A phenylalanine on a helix of the target, the protein component of ribonuclease P from Fibrobacteraceae, is the landmark of this binding site. Beside it lies a sheet carrying more hydrophobic side chains, with lysines and arginines scattered around them. The binder is a 122-residue nanobody.

Target sequence: MASLKFYRLRSPSQFRQISVHGKFVRSPSLTMKWIKSPDSLCRFCFVVKKKNGNAVYRNRCRRILRPFFFEASSQMKEPVWAMIFVNENHEDMTPEKLRESANKLLSKMEKSFL

Starting nanobody: DVQLVESGGGLVQPGGSLRLSCAASGFTDDLLNMGWFRQAPGKEREFIGAIVIILGIIFYAVSEKGRFTISRDNSKNTLYLQMNSLRPEDTAVYYCAAESLRNVQDGGFDYWGQGTLVTVSS

This is the structural model for those sequences.
């Protein structure tokens, strides 16, 4: 069985579609701007700004978020393209808090499918 | 808390060029997108293109076919619109706009400049 593949947002056209058509969903630690996927694949871009923390912290956020979202994408009713932003929180974010915020984010997004 | 000021508009002959500038100030750290729109007399505002600020990725309206180029001076928080091969139908007020991550409404730009008039006429 093939492992989960990381699909990325890469092209200007992809970012245009999210920017023009996307919806915001918010949680305590994360904000997402998303659309339903035009190509039936889940694609993510994780944005952690320098003001969120140092390089070690920023890389840790990405290492927690990437596998969480790609694993979750296999259980979603509809594939999505999303930009995911870490909110302006200080460096006290634990992996548990980050995953909890990610779960809330996905739950809110999936309610809009119905 | 974000201010946008456009400049560079004016009268130009068909086939000519203009470069518009947009200076951003205030809370620019929370910006997601900066972009250009235009509005011709009696028409709806039309998207031209934008840049994803933190990523540096530039995108254009699907209808835009290469006469306009967006660029940015990161050191001065200035967005540019280079317009070439101008035609009379490009006559419009050109607006700079920005979208903030703190936007409470879905879709769209929260902050707008006052606009700069471009007139393309013989």
């Amino acid at each position: 069985m093939a492992s989960l593949k990381f699909y990325r947002l890469r092209s200007p056209s992809q970012f245009r579609q999210i920017s023009v058509h996307g919806k915001f969903v918010r949680s305590p630690s994360l904000t997402m701007k998303w659309i339903k996927s035009p190509d039936s694949l889940c694609r993510f871009c994780f944005v952690v700004k320098k003001k969120n923390g140092n390089a070690v912290y920023r890389n840790r956020c990405r290492r927690i978020l990437r596998p969480f979202f790609f694993e979750a994408s296999s259980q979603m009713k509809e594939p999505v393209w999303a930009m995911i932003f870490v909110n302006e929180n200080h460096e006290d974010m634990t992996p548990e808090k980050l995953r909890e915020s990610a779960n809330k984010l996905l739950s809110k997004m999936e309610k809009s499918f119905l | 808390d974000v201010q946008l000021v456009e400049s560079g508009g004016g009268l130009v002959q068909p086939g000519g060029s203009l470069r518009l500038s947009c200076a951003a100030s205030g809370f620019t750290d929370d910006l997601l997108n900066m972009g250009w729109f235009r509005q011709a007399p009696g028409k709806e505002r039309e998207f031209i293109g934008a840049i994803v600020i933190i990523l540096g990725i530039i995108f254009y309206a699907v209808s835009e076919k290469g006469r306009f180029t967006i660029s940015r001076d990161n050191s001065k928080n200035t967005l540019y619109l280079q317009m070439n091969s101008l035609r009379p139908e490009d006559t419009a007020v050109y607006y700079c706009a920005a979208e903030s991550l703190r936007n409470v409404q879905d879709g769209g730009f929260d902050y707008w400049g006052q606009g700069t008039l471009v007139t393309v006429s013989s």

Nothing here is assayed: every structure and every effect on binding is a model's prediction. Numbering is sequential along each chain and follows no antibody scheme.

That phenylalanine is target Phe15, and the nanobody's CDR2 covers its helix. CDR1 reaches target Lys49 and Lys51, while CDR3 runs along the strand bearing target Phe24 and Arg26. Every substitution is in the nanobody and is made on the reference, the best design so far, which begins as the starting sequence.

## Trial 1: Glu99 and Gln105

Glu99 to Ile and Gln105 to Gly both alter CDR3. Glu99 rests on target Phe24 and forms a salt bridge with target Lys33, while Gln105 only grazes Phe24. Under these substitutions, the interface is predicted to become far weaker. The nanobody can no longer be placed reliably. The lost charge pair is the likelier cause, though glycine may also loosen the loop.

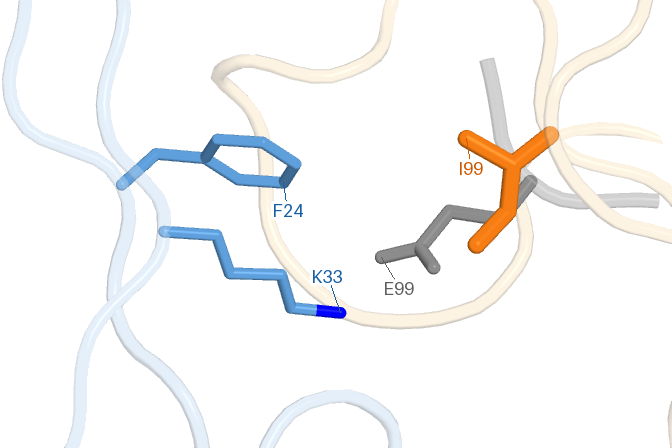
Glu99 to Ile, overlaid on the earlier pose, with the old side chain gray, the new one orange, and target Phe24 and Lys33 blue. Only one of the repeated predictions is pictured each time, with dashes for its possible hydrogen bonds; the description keeps to bonds found in a majority of the models.

## Trial 2: Asn33

Asn33 to Phe replaces a CDR1 side chain that hydrogen-bonds to target Ser19. According to the prediction, the variant binds better, and it becomes the reference. The ring lies against target Ser19 and Lys33, probably burying enough surface to outweigh the lost hydrogen bond.

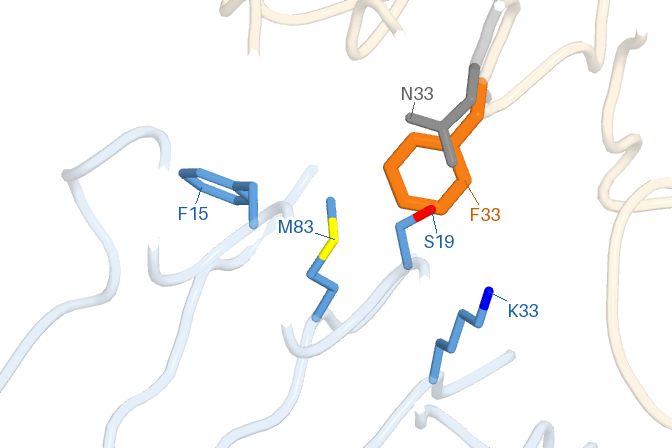
Asn33 to Phe, among target Phe15, Ser19, Lys33 and Met83.

## Trial 3: Phe33 and Phe59

Phe33 to Thr takes that ring off target Ser19 and Lys33. Phe59 to Tyr adds a hydroxyl to a CDR2 ring seated on target Pro12, Phe15, Arg16 and Ser19. The modelled interface is plausibly far less stable, with no dependable pose. Threonine may cover too little, or the hydroxyl may not fit against the helix.

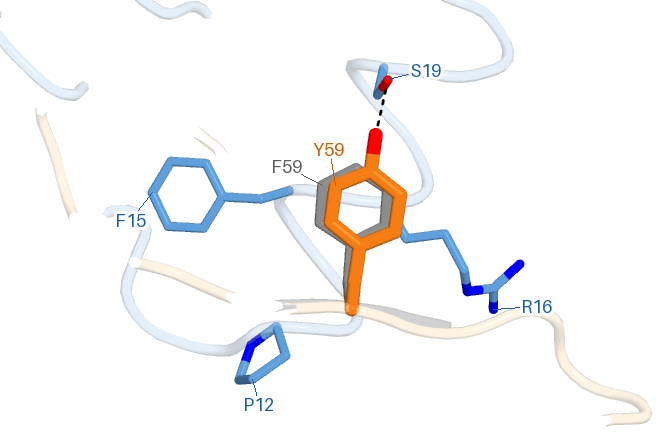
Phe59 to Tyr, against target Pro12, Phe15, Arg16 and Ser19.

## Trial 4: Val52 and Val104

Val52 to Ile enlarges a CDR2 contact with target Phe15, and Val104 to Thr makes a CDR3 contact with target Phe24 more polar. In the model, this variant performs far worse than the reference and finds no convincing placement. Crowding at Phe15 could explain it, but the two substitutions are not separated here.

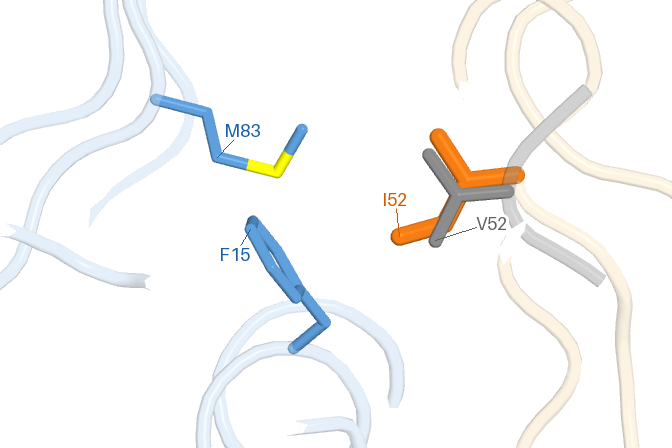
Val52 to Ile, near target Phe15 and Met83.

## Trial 5: Asp29

Asp29 to Glu lengthens a CDR1 acid that leans on target Lys51 and pairs with its charge. This may leave the binder about equally potent, by prediction, so the reference stands. Glu29 keeps the salt bridge and shows a backbone hydrogen bond to target Lys49. A flexible lysine can presumably meet either acid.

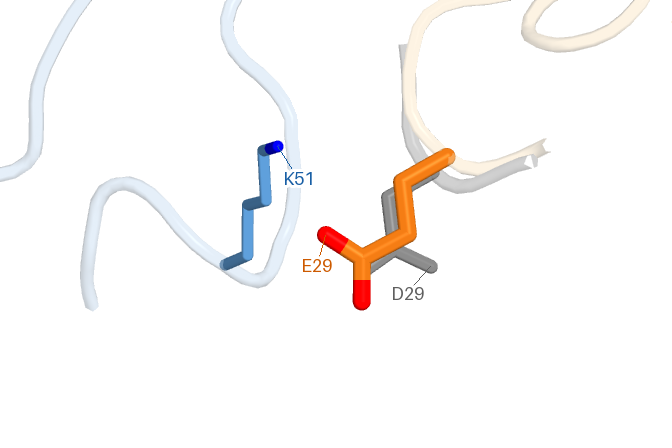
Asp29 to Glu, beside target Lys51.

## Trial 6: Leu55 and Phe59

Leu55 to Val shortens a contact with target Phe15, and Phe59 to Ile removes the ring spanning the target helix from Pro12 to Ser19. Under this pair, the interface is expected to become far weaker. No reliable pose emerges, perhaps because two smaller, beta-branched side chains leave the helix poorly covered.

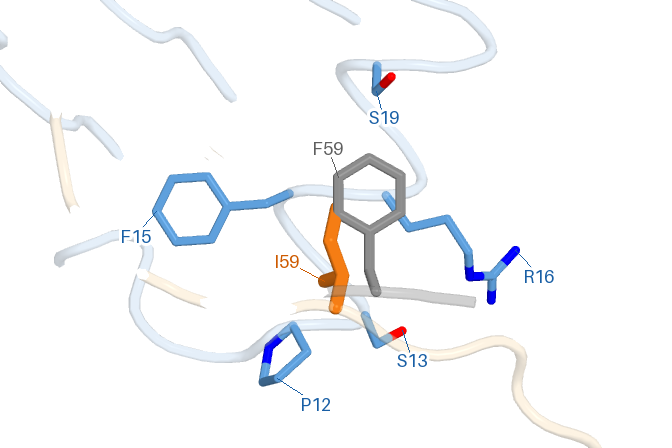
Phe59 to Ile, with target Pro12, Phe15, Arg16 and Ser19.

## Trial 7: Phe33 and Ile54

Phe33 to Ile changes the contact with target Ser19 and Lys33, and Ile54 to Lys changes a CDR2 residue lying on target Val47 and Lys49. The prediction has this variant binding far worse than the reference, in an uncertain orientation. A positive charge beside target Lys49 is probably unwelcome, and losing the ring may add to the cost.

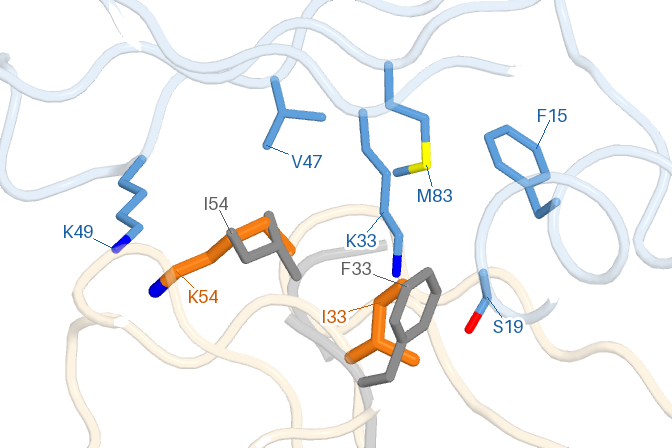
Ile54 to Lys and Phe33 to Ile, with target Ser19, Lys33, Val47 and Lys49.

## Trial 8: Ile54

Ile54 to Glu puts an acid at the same contact with target Val47 and Lys49. The computed interface is plausibly as stable as before, and the reference keeps isoleucine. Glutamate touches both residues, presumably through its methylenes, but forms no salt bridge.

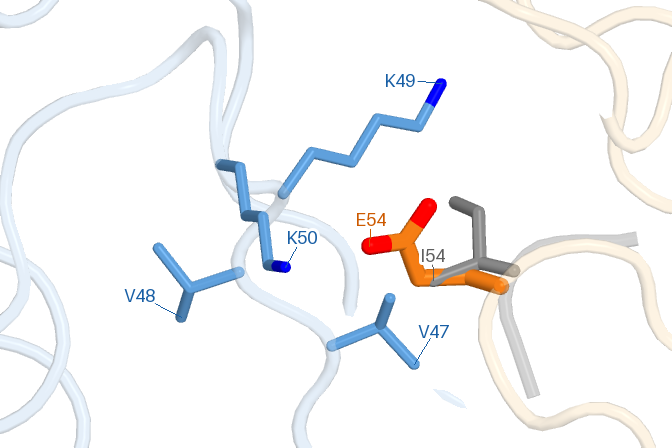
Ile54 to Glu, alongside target Val47, Val48, Lys49 and Lys50.

## Trial 9: Ile54 and Phe109

Ile54 to Glu, over target Val47 and Lys49, now comes with Phe109 to Tyr, at a CDR3 ring that just brushes target Ser19. The variant is predicted to perform better, and both substitutions enter the reference. Glu54 keeps the same neighbours, while Tyr109 hydrogen-bonds to Ser19. Since the glutamate alone makes little difference, the new hydroxyl probably supplies the gain.

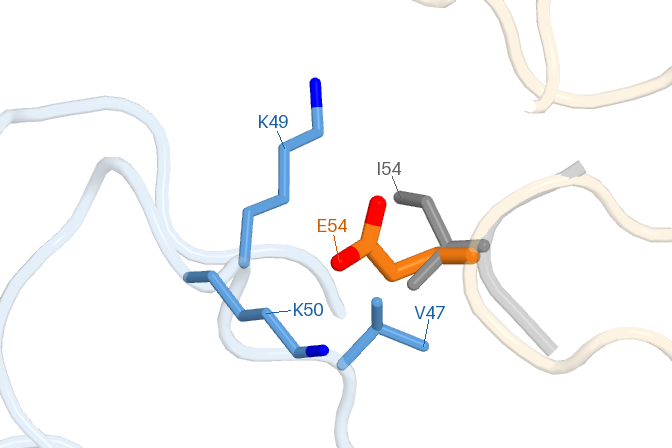
Ile54 to Glu, near target Val47, Lys49 and Lys50.

## Trial 10: Ser100 and Asn103

Ser100 to Met and Asn103 to Leu make CDR3 more hydrophobic. Ser100 skims target Phe24, whereas Asn103 rests on it and makes a backbone hydrogen bond to target Arg26. The model suggests the pair may render the binder less potent than the reference. The new residues make the same contacts, which leaves the loss unexplained.

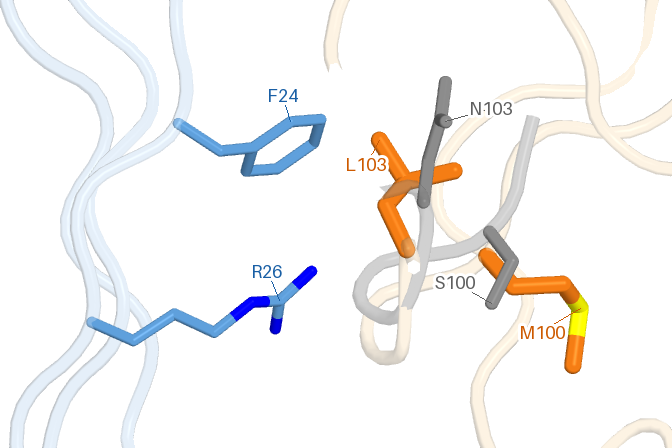
Asn103 to Leu and Ser100 to Met, by target Phe24 and Arg26.

## Trial 11: Ile53

Ile53 to Val trims a CDR2 residue with no persistent target contact. Under this substitution, the predicted interface becomes neither stronger nor weaker, and the reference is unchanged. Valine also stays clear of the target, so the missing methyl probably matters little.

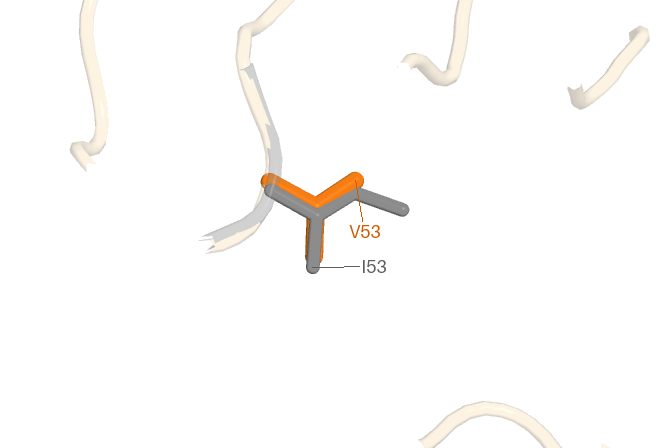
Ile53 to Val, with no target residue close enough to draw.

## Trial 12: Ile57

Ile57 to Leu moves a branch point in a CDR2 side chain touching target Pro12 and Phe15. According to the prediction, the variant binds far worse than the reference. Leucine retains both partners, while nanobody Phe33 gains target Met83 and nanobody Phe47 gains target Arg16 and Val20. This hints at a shifted seating, but the contacts do not account for so large a loss.

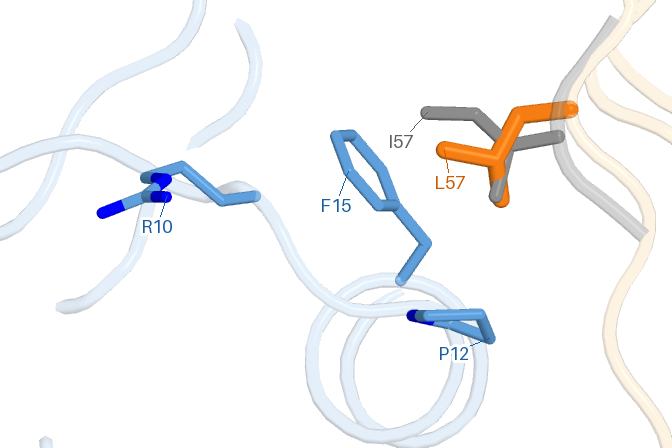
Ile57 to Leu, beside target Arg10, Pro12 and Phe15.

## Trial 13: Asp29 and Asp106

Asp29 to Ser and Asp106 to Ser remove two acids. The first pairs with target Lys51; the second, in CDR3, touches target Lys23 and hydrogen-bonds to the backbone of target Phe24. The modelled interface is plausibly as stable as before, and neither substitution is kept. Ser29 loses the salt bridge but still touches Lys51 and holds its backbone bond to target Lys49, while Ser106 disengages. Both acids appear dispensable.

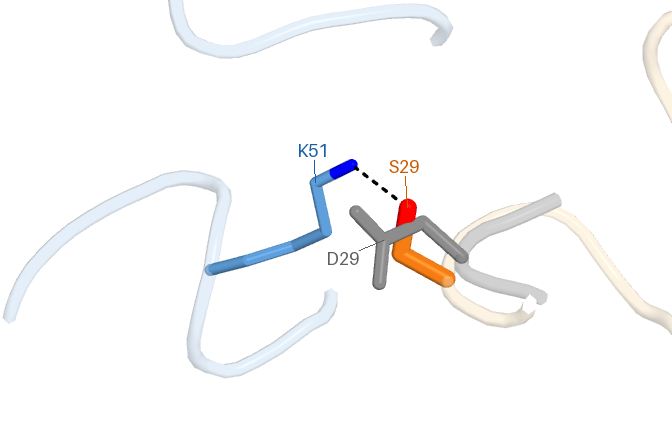
Asp29 to Ser, next to target Lys51.

## Trial 14: Asn103 and Tyr109

Asn103 to Ser shortens a side chain lying on target Phe24, and Tyr109 to Phe removes the hydroxyl bonded to target Ser19. The variant is computed to perform worse than the reference. Ser103 keeps the backbone bond to target Arg26 but leaves Phe24, and Phe109 scarcely reaches Ser19. This fits a useful role for the hydroxyl, though either change may contribute.

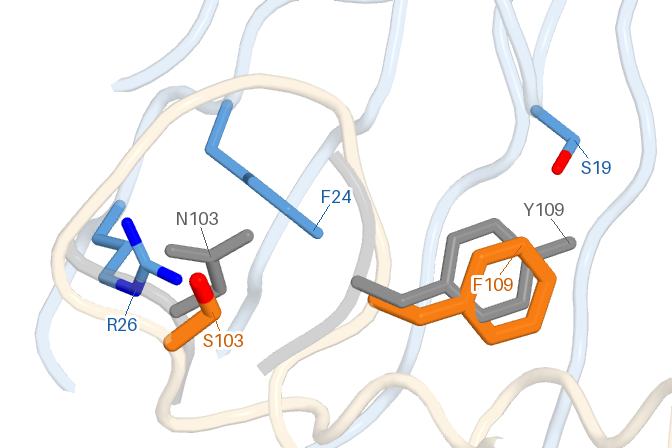
Asn103 to Ser and Tyr109 to Phe, with target Ser19, Phe24 and Arg26.

## Trial 15: Glu54 and Arg102

Glu54 to Ile restores the original residue over target Val47 and Lys49, and Arg102 to Gly removes a CDR3 side chain in glancing contact with target Arg26. The pair may leave predicted potency about equal, so the reference stays. The contacts are unchanged, again suggesting that isoleucine and glutamate serve alike at position 54.

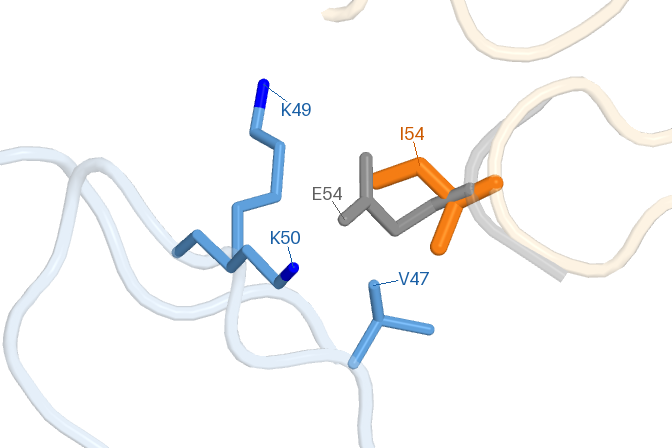
Glu54 to Ile, near target Val47, Lys49 and Lys50.

## Trial 16: Val52 and Glu99

Val52 to Met lengthens a contact with target Phe15. Glu99 to Gln neutralizes the acid that sits on target Phe24 and pairs with target Lys33. Under these substitutions, the interface is expected to become weaker. Gln99 stays on Phe24 but offers Lys33 only a hydrogen bond. Met52 trades Phe15 for target Val47 and Met83, and nanobody Leu55 loses Phe15 too. Either the lost charge or the rearranged packing could be responsible.

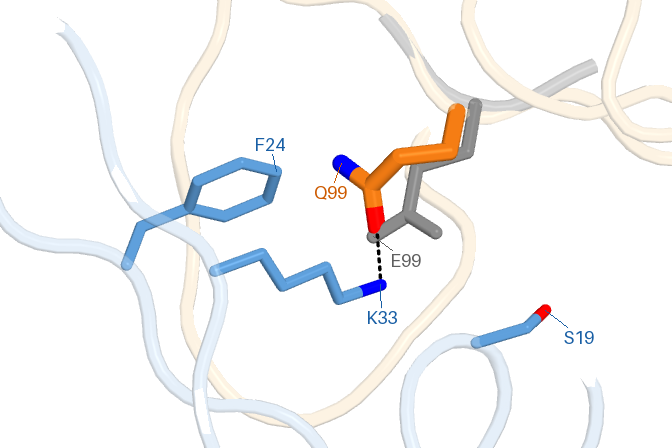
Glu99 to Gln, among target Ser19, Phe24 and Lys33.

## Trial 17: Glu54 and Phe59

Glu54 to Phe brings a ring to the contact with target Val47 and Lys49, and Phe59 to Tyr modifies the ring lying along the target helix. The prediction has the variant binding far worse than the reference, without a trustworthy pose. Both variants with Tyr59 behave this way, which casts suspicion on its hydroxyl, though bulk at position 54 could also hurt.

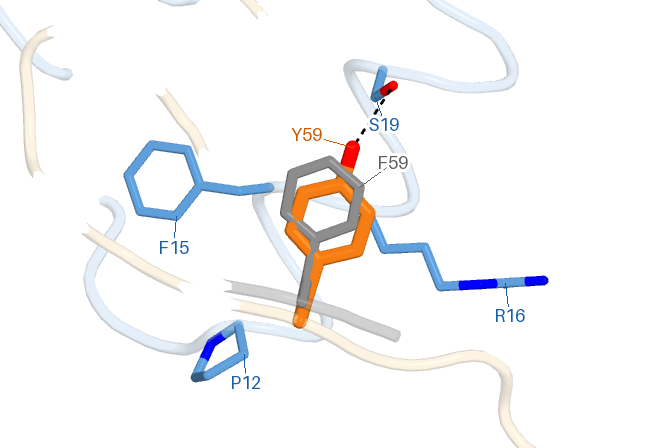
Phe59 to Tyr, facing target Pro12, Phe15, Arg16 and Ser19.

## Trial 18: Glu54 and Val104

Glu54 to Asp shortens the acid on target Val47 and Lys49, and Val104 to Thr changes a residue that now only grazes target Arg26. The modelled interface is plausibly more stable, and both substitutions are kept. Asp54 retains its packing and adds a salt bridge to Lys49, while Thr104 makes no lasting contact. Nanobody Leu31 gains a backbone hydrogen bond to Lys49, and nanobody Phe33 reaches target Met83. The shorter acid may place its charge better, although it is never tested alone.

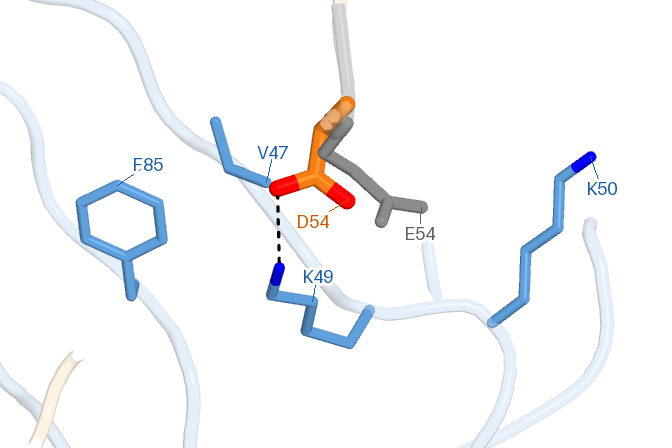
Glu54 to Asp, with target Val47, Lys49, Lys50 and Phe85.

## What the target wants

The best design overall carries Asn33 to Phe, Ile54 to Asp, Val104 to Thr and Phe109 to Tyr. It is predicted to bind far better than the start, and its interface is modelled with confidence.

Final nanobody: DVQLVESGGGLVQPGGSLRLSCAASGFTDDLLFMGWFRQAPGKEREFIGAIVIDLGIIFYAVSEKGRFTISRDNSKNTLYLQMNSLRPEDTAVYYCAAESLRNTQDGGYDYWGQGTLVTVSS

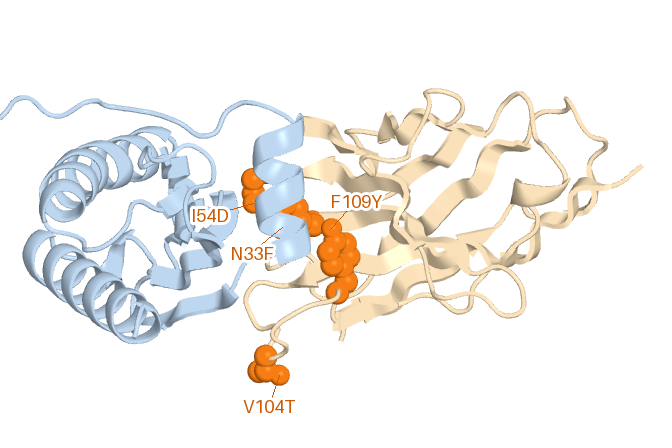
The whole final complex, with the target pale blue, the nanobody pale orange and side chains that differ from the start as orange spheres.

The predictions favor a closely fitted hydrophobic cover for the helix around target Phe15, supplied by nanobody Val52, Leu55, Ile57 and Phe59. At target Ser19 they favor a ring at nanobody position 33 and a hydrogen-bonding tyrosine at 109. On the sheet, nanobody Leu32 and Leu101 cover target Phe85, and backbone hydrogen bonds tie CDR3 to target Arg26, though neither leucine is varied.

Acids seem most useful where they combine packing with a salt bridge, as nanobody Glu99 does with target Lys33 and Asp54 with target Lys49. Nanobody positions 29, 53, 102 and 106 tolerate the substitutions tried.

The predictions argue against reshaping the helix cover, where even Ile57 to Leu is very costly. With less certainty, because the evidence comes from paired substitutions, they also disfavor replacing the rings at nanobody positions 33 and 59, neutralizing Glu99, changing Asn103, or putting a positive or bulky aromatic side chain at position 54.